Reshaping a nanobody against a nucleotidyltransferase domain

The target, a nucleotidyltransferase domain-containing protein from Mitsuokella multacida: MKPKLPFLEGFIQDVKKIYGKDLKRMILFGSYARKEQTVDSDINIFVIVDDRLDSLKKKDNALYDASYELTLSSGVPVHPMAVSKTQFDKWKDVYPLYREVQKDGVVLYDADSRKDV

The starting binder, a 121-residue nanobody: QVQLVESGGGLVQAGGSLRLSCAASGFTSSIVLVRWYRQAPGKEREWVAAIPISSGSAYYADSVKGRFTISRDNAKNTVYLQMNSLKPEDTAVYYCNVLARLGRVLYAKYWGQGTQVTVSA

In silico complex, binder last:
């Protein structure tokens, strides 16, 4: 079984094109991150963008189109969720989803890292 | 009403061939991907092959590459799995699965009832 990183590289590049320098992090979370996935599990990817909410909404369709390409090539539905960096930093210890992402998430891309895995 | 009907399973000797069919009906949403899974006794269900309904190439699990071929007949809303050079370890219930796109990130998954394939030594 191949590592997930070659599987996801095209999607990561598409998301980098969508958000440019504003893209800060992409994080796999949920059952795939915990290695508890079943045949009915979906892939969930948290996308942290240093931008305002109204700007994020304008790019949602492009993000969803990129995830659809990954869905077709992987055979598994892919659900991206873009959030502003400001909201994530403010609420990361409060919202259960943000806590899950920090607890169990697997970093796919980090703008402050010289290594994309 | 959505229905998936598998057919073509049976008993075959090692080295033989079977062709499975998955006929889809009653879908009002866009079918985007048809997948085959199998479940051997005492094991978890595993993916075998997939084919996009629009343009795009079929792809396969390593264990069946070169022996199995998935194809589609869009006029009949039917997907086929041609299984050649069958081995006893291919013995399983084979399930057809449909992925339908209801929205940009909203999908529905439908499973058939399964068809038994038994490969004797």
């Amino acid at each position: 079984m191949k590592p997930k990183l070659p599987f996801l590289e095209g999607f990561i590049q598409d998301v980098k094109k969508i958000y440019g320098k504003d893209l800060k992090r992409m994080i796999l979370f949920g059952s795939y991150a915990r290695k508890e996935q079943t045949v009915d599990s979906d892939i969930n990817i948290f996308v942290i963008v240093d931008d305002r909410l109204d700007s994020l909404k304008k790019k949602d369709n492009a993000l969803y189109d990129a995830s659809y390409e990954l869905t077709l090539s992987s055979g598994v539905p892919v659900h991206p969720m873009a959030v502003s960096k400001t909201q994530f930093d403010k609420w990361k210890d409060v919202y259960p989803l943000y806590r899950e992402v920090q607890k169990d998430g697997v970093v796919l891309y980090d703008a402050d890292s010289r290594k994309d895995v | 009403q959505v229905q998936l009907v598998e057919s073509g399973g049976g008993l075959v000797q090692a080295g033989g061939s079977l062709r499975l069919s998955c006929a889809a009906s009653g879908f009002t949403s866009s079918i985007v991907l048809v997948r085959w899974y199998r479940q051997a006794p005492g094991k978890e269900r595993e993916w075998v092959a997939a084919i996009p309904i629009s343009s795009g190439s079929a792809y396969y699990a390593d264990s069946v590459k070169g022996r199995f071929t998935i194809s589609r007949d869009n006029a009949k809303n039917t997907v086929y799995l041609q299984m050649n050079s069958l081995k006893p370890e291919d013995t399983a219930v084979y399930y057809c699965n449909v992925l339908a796109r209801l929205g940009r990130v909203l999908y529905a998954k439908y499973w058939g009832q399964g068809t038994q394939v038994t490969v004797s030594a």

The site includes a helical stretch of the target from N61 to S74, a loop running from G75 through P77 into the strand bearing H79, and a second loop with V39, D40 and D42. The nanobody meets it with all three CDR loops and some framework residues. Numbering is sequential along each chain, with no antibody scheme applied. All structures and binding effects here are computed, not measured.

Trial 1 makes the replacements L33A in CDR1 and Y59R in CDR2. Against the running best, here the starting design, the predicted advantage lies heavily with the running best. The binder's L33 rests on the target's G75, while Y59 lies along S73 to G75 and hydrogen bonds to the backbone of L72 and G75. The variant has no reliable modelled position, so we can only suspect that a small alanine and a flexible arginine cover this turn poorly.

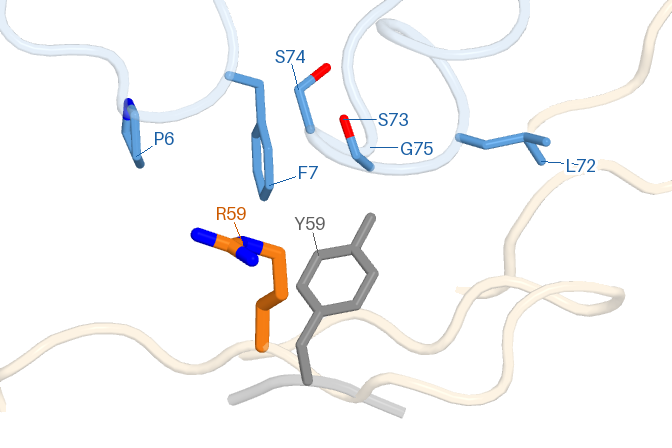
Y59R near the target's L72, S73, S74 and G75, with the old side chain in gray, the new one in orange and target residues in blue. Dashes in these pictures mark polar contacts in a single prediction; only those that persist from model to model count as bonds in the text.

Trial 2 combines V32D in CDR1 with L99Y in CDR3, and predicted binding comes out far worse. The binder's V32 touches the target's Y68 and L72, and L99 touches P77. Again, no dependable arrangement emerges. A charge on a greasy patch and a bulky ring against proline are both plausible liabilities.

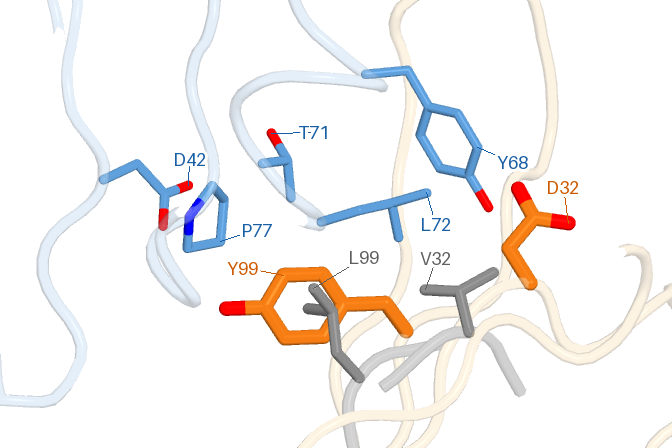
V32D and L99Y with the target's D42, Y68, T71, L72 and P77.

Trial 3 is P52V in CDR2, after which the target is expected to be bound less well. The proline has no lasting target contact, whereas valine reaches the target's L72. But the binder's Y59 loses both hydrogen bonds to the target backbone, which suggests that proline helps shape the loop that positions it.

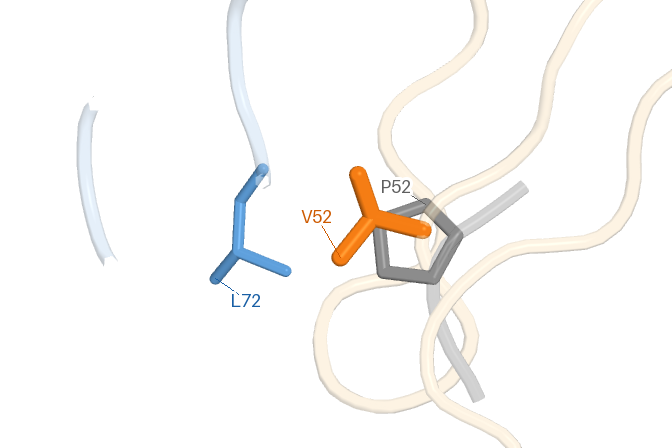
P52V beside the target's L72.

Trial 4 pairs A100R with L106I in CDR3, and together they are predicted to strengthen binding. Neither position holds a steady contact with the target before or after, so the contacts leave the gain unexplained. Both replacements are carried forward in the new running best.

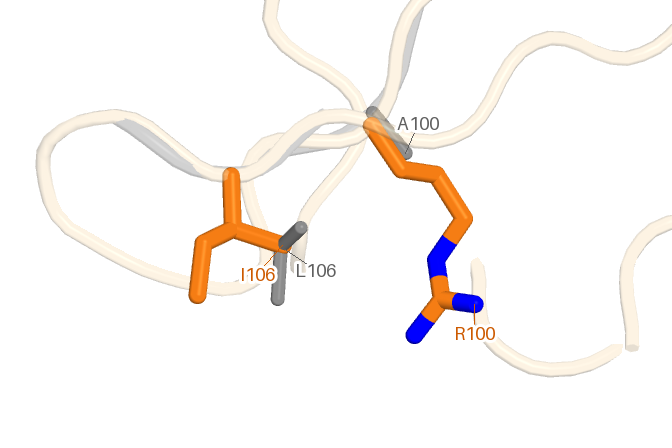
A100R and L106I, with no target residue near enough to be drawn.

Trial 5 tries R35G in CDR1 and Y59L, and the running best keeps the predicted edge. The binder's R35 touches the target's G75 and hydrogen bonds to its backbone, and glycine does neither. Leucine at 59 still lies against S73 and S74 but has no hydroxyl to bond with L72 and G75. The likely cost is the loss of polar partners for this exposed backbone, though the two replacements cannot be separated.

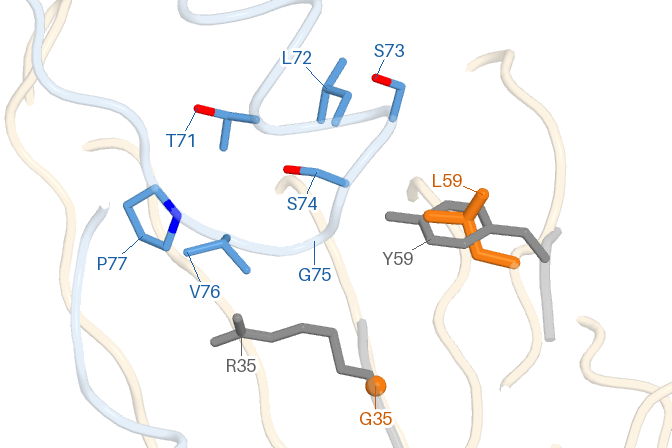
Y59L and R35G along the target's T71 to P77.

Trial 6 brings R101I and V105T to CDR3, and the pair is worse in predicted binding. Like arginine, isoleucine at 101 leans on the target's Y68. Like valine, threonine at 105 touches Y64 and hydrogen bonds to H79 through its own backbone. With the same partners on both sides of the change, the contacts offer no explanation.

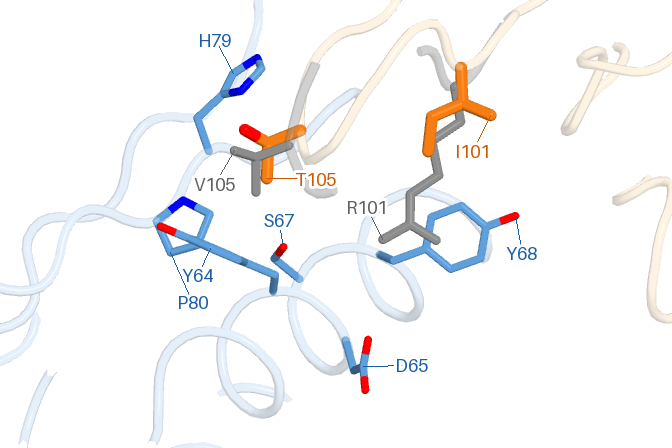
V105T and R101I near the target's Y64, Y68 and H79.

In trial 7, following R101M and K109H in CDR3, the target is expected to be bound far less well. Methionine keeps the contact with the target's Y68, though the binder's Y107 loses its own. Histidine at 109 preserves the hydrogen bond to the target's D40 backbone, but the salt bridge from lysine to D42 becomes a simple hydrogen bond. A mostly neutral histidine probably suits this acidic loop less, and the variant also gives up the charge at 101.

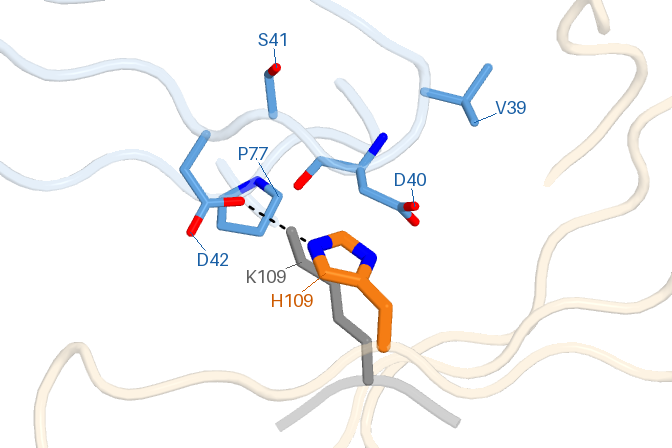
K109H beside the target's D40, D42 and P77.

Trial 8 puts Y107F with K109H, a combination predicted to weaken binding sharply. The binder's Y107, in CDR3, nestles among the target's Y68, T71, P77 and H79, and phenylalanine keeps all but H79. Histidine now merely touches D40 and P77, with no hydrogen bond or salt bridge, and the binder's R35 packs less against G75. Two large setbacks sharing K109H cast suspicion on it, although neither tests it alone.

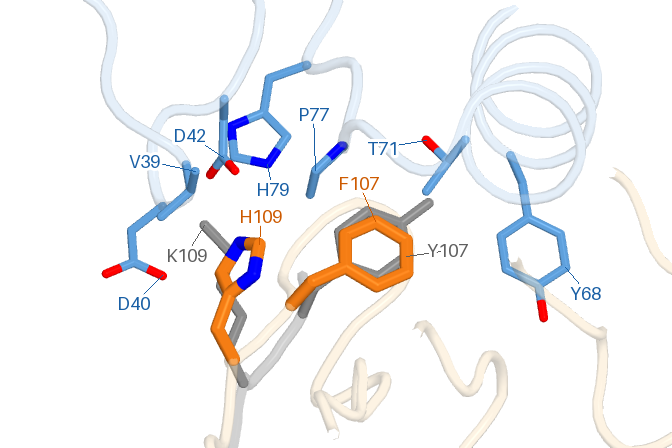
Y107F and K109H with the target's D40, D42, Y68, T71, P77 and H79.

Trial 9 sets L99I and R104K, both in CDR3, against the running best, and the predicted advantage goes to the variant. Isoleucine stays on the target's P77. Lysine gives up arginine's contacts with N61, keeps Y64 and forms a salt bridge with D65. Elsewhere, the binder's E44 and P52 come to touch the target's M1 and L72, respectively. The new charge pair is a plausible contributor, but the credit is shared, and both replacements join the running best.

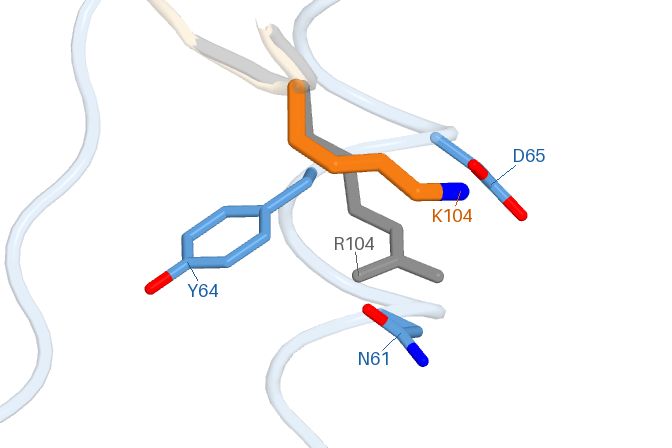
R104K beside the target's N61, Y64 and D65.

Trial 10 combines V105P with Y107W and is modelled to bind far worse. Both new residues keep the target partners of the old ones, and only the recent contacts from the binder's E44 and P52 disappear. That explains little of so large a drop. Proline may constrain the loop awkwardly, or tryptophan may be too broad for its space.

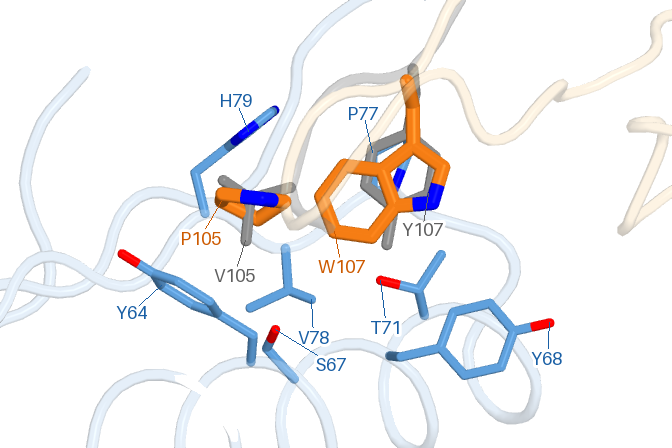
Y107W and V105P near the target's Y64, Y68, T71, P77 and H79.

Trial 11 is V105N alone, and afterward the target is expected to be bound better. Asparagine retains valine's contact with the target's Y64 and its backbone hydrogen bond to H79, then adds another bond to H79 and one to the backbone of P80. An amide can both donate and accept hydrogen bonds, which seems to suit this polar strand. The binder's K104 also reaches the target's N61, while the E44 and P52 contacts vanish here too, so they appear dispensable. N105 is carried forward.

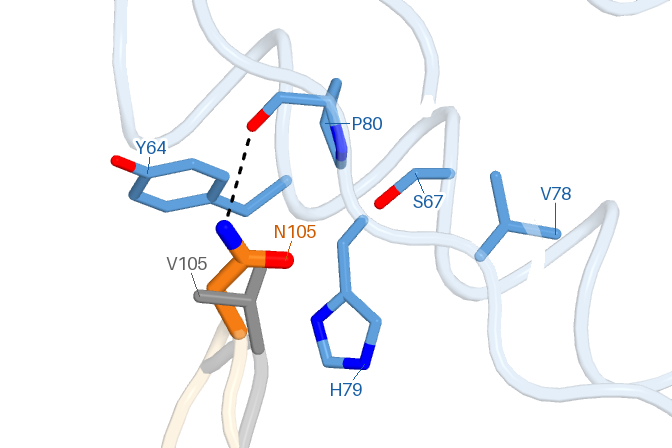
V105N beside the target's Y64, H79 and P80.

Trial 12 introduces V32M and K104Q, which are predicted to weaken binding greatly. Methionine extends beyond the target's Y68 to T71 and L72, while the binder's Y107 loses touch with Y68. Glutamine hydrogen bonds to the target's N61 and stays on Y64, but the salt bridge to D65 is gone. Crowding at 32, the missing charge at 104, or both could outweigh the added contacts.

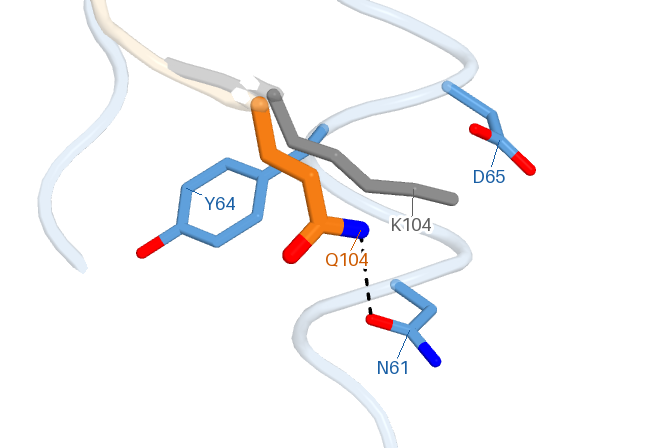
K104Q with the target's N61, Y64 and D65.

Trial 13 compares Y107R with the running best, which wins the prediction by a wide margin. Tyrosine's contacts with the target's Y68, T71, P77 and H79 give way to a complex that cannot be modelled with confidence. This single replacement suggests that a flexible, charged chain is a poor substitute for a flat ring among these residues.

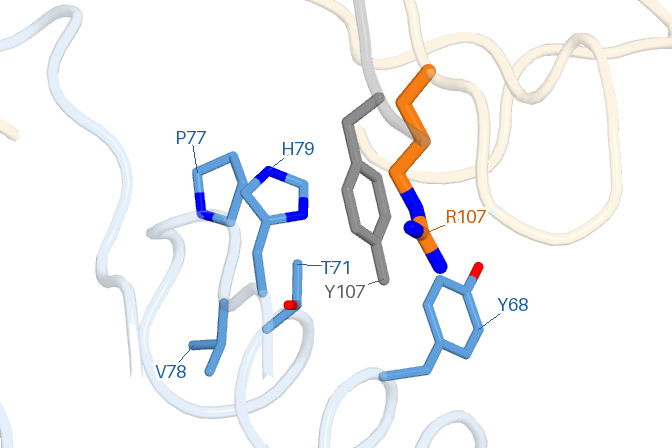
Y107R among the target's Y68, T71, P77 and H79.

Trial 14 pairs I99M with Y107L, and computed binding is far worse. Leucine holds the target's P77 and H79 but misses Y68 and T71. Methionine adds T71 to its contact with P77, and the binder's K109 gains a salt bridge with the target's D40. Meanwhile, the binder's Y59 loses S74 and both bonds to the target backbone, hinting that repacking here unsettles the neighboring part of the interface.

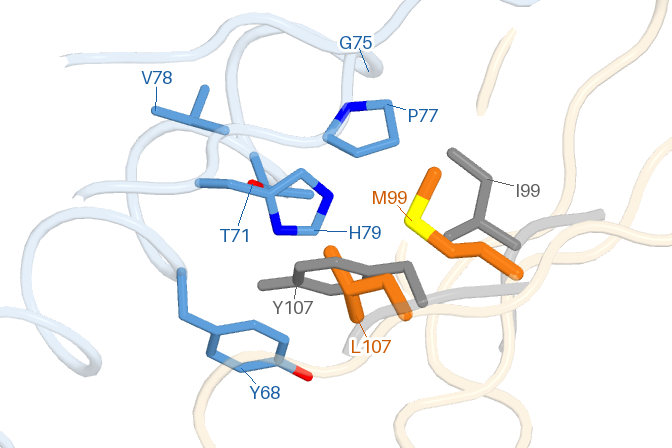
Y107L and I99M near the target's Y68, T71, P77 and H79.

In trial 15, following N105D and Y107W, the target is expected to be bound less well. Aspartate still touches the target's Y64 and keeps one hydrogen bond to H79, but loses the other and the bond to P80. That fits a side chain unable to donate a hydrogen to a backbone carbonyl. Tryptophan also loses H79, and the binder's K104 trades its salt bridge with the target's D65 for a hydrogen bond to N61, so several causes are possible.

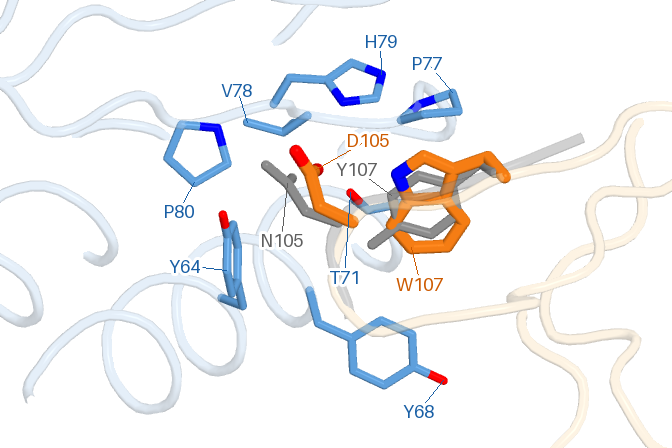
Y107W and N105D with the target's Y64, Y68, H79 and P80.

Trial 16 makes K104R and N105P, which are predicted to weaken binding substantially. Arginine matches lysine's contacts with the target, including the D65 salt bridge. Proline keeps Y64 and the backbone bond to H79 but lacks asparagine's two extra hydrogen bonds. That points toward position 105, where proline also accompanied a large drop in trial 10, though arginine may contribute.

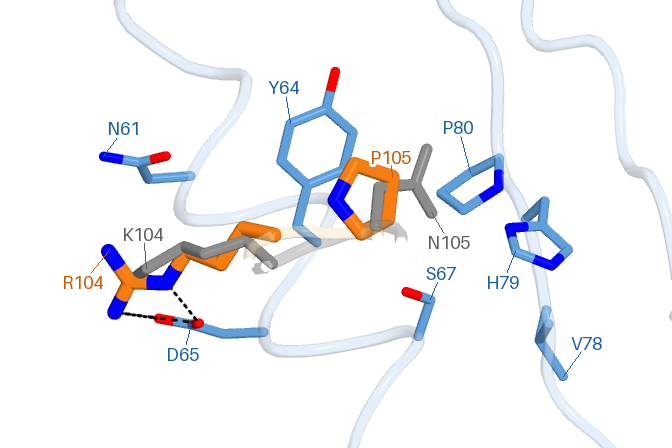
N105P and K104R near the target's N61, Y64, D65, H79 and P80.

Trial 17 tries R35N with Y107I, and the running best is strongly favored in the prediction. No trustworthy placement of the variant is found, so its contacts are unknown. Asparagine may be too short for arginine's bond to the target's G75, and isoleucine probably cannot span the space from Y68 to H79 as tyrosine does.

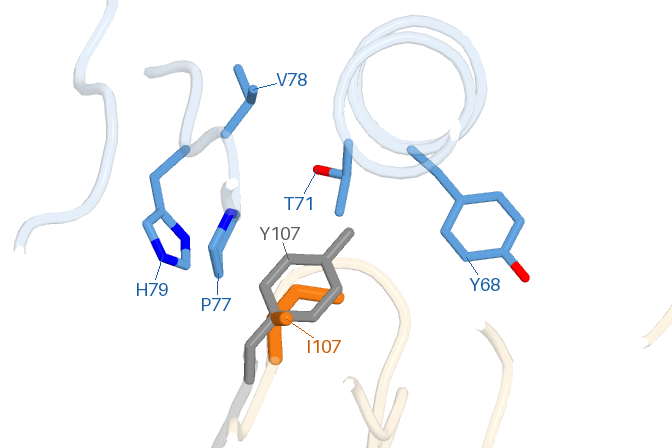
Y107I among the target's Y68, T71, P77 and H79.

The best design overall comes from trial 11. It carries L99I, A100R, R104K, V105N and L106I, all in CDR3, and is predicted to bind far better than the start, with a confidently modelled interface.

Its sequence: QVQLVESGGGLVQAGGSLRLSCAASGFTSSIVLVRWYRQAPGKEREWVAAIPISSGSAYYADSVKGRFTISRDNAKNTVYLQMNSLKPEDTAVYYCNVIRRLGKNIYAKYWGQGTQVTVSA

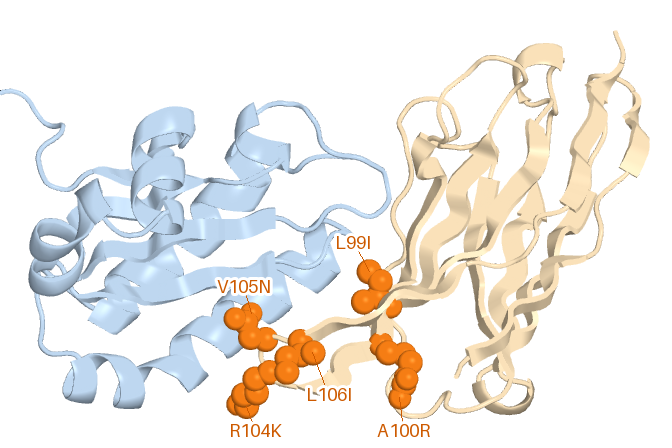
The whole final complex, with the target in pale blue, the binder in pale orange and the side chains that differ from the start as orange spheres.

For this target, the predictions favor tyrosine at binder position 107, among the target's Y68, T71, P77 and H79. Every variant that changes it fares worse, although only arginine is tested alone. They favor asparagine at 105 for hydrogen bonds to H79 and P80, the one gain traced to a single replacement. They also favor lysines at 104 and 109, facing the target's D65 and D42, and the binder's R35 and Y59 as partners for the backbone around L72 and G75.

Around these, the favored binder keeps compact hydrophobic side chains at 32, 33 and 99, arginine at 101 against the target's Y68, and proline at 52. Its framework Y37, R45 and W111 stay on the target's V39, and R100 and I106 remain for reasons the contacts do not reveal. With the caution that most evidence comes from paired replacements, the predictions argue against proline or aspartate at 105, aspartate or methionine at 32, removing the positive charges that face acidic residues, and adding a contact at the expense of the hydrogen bonds from Y59.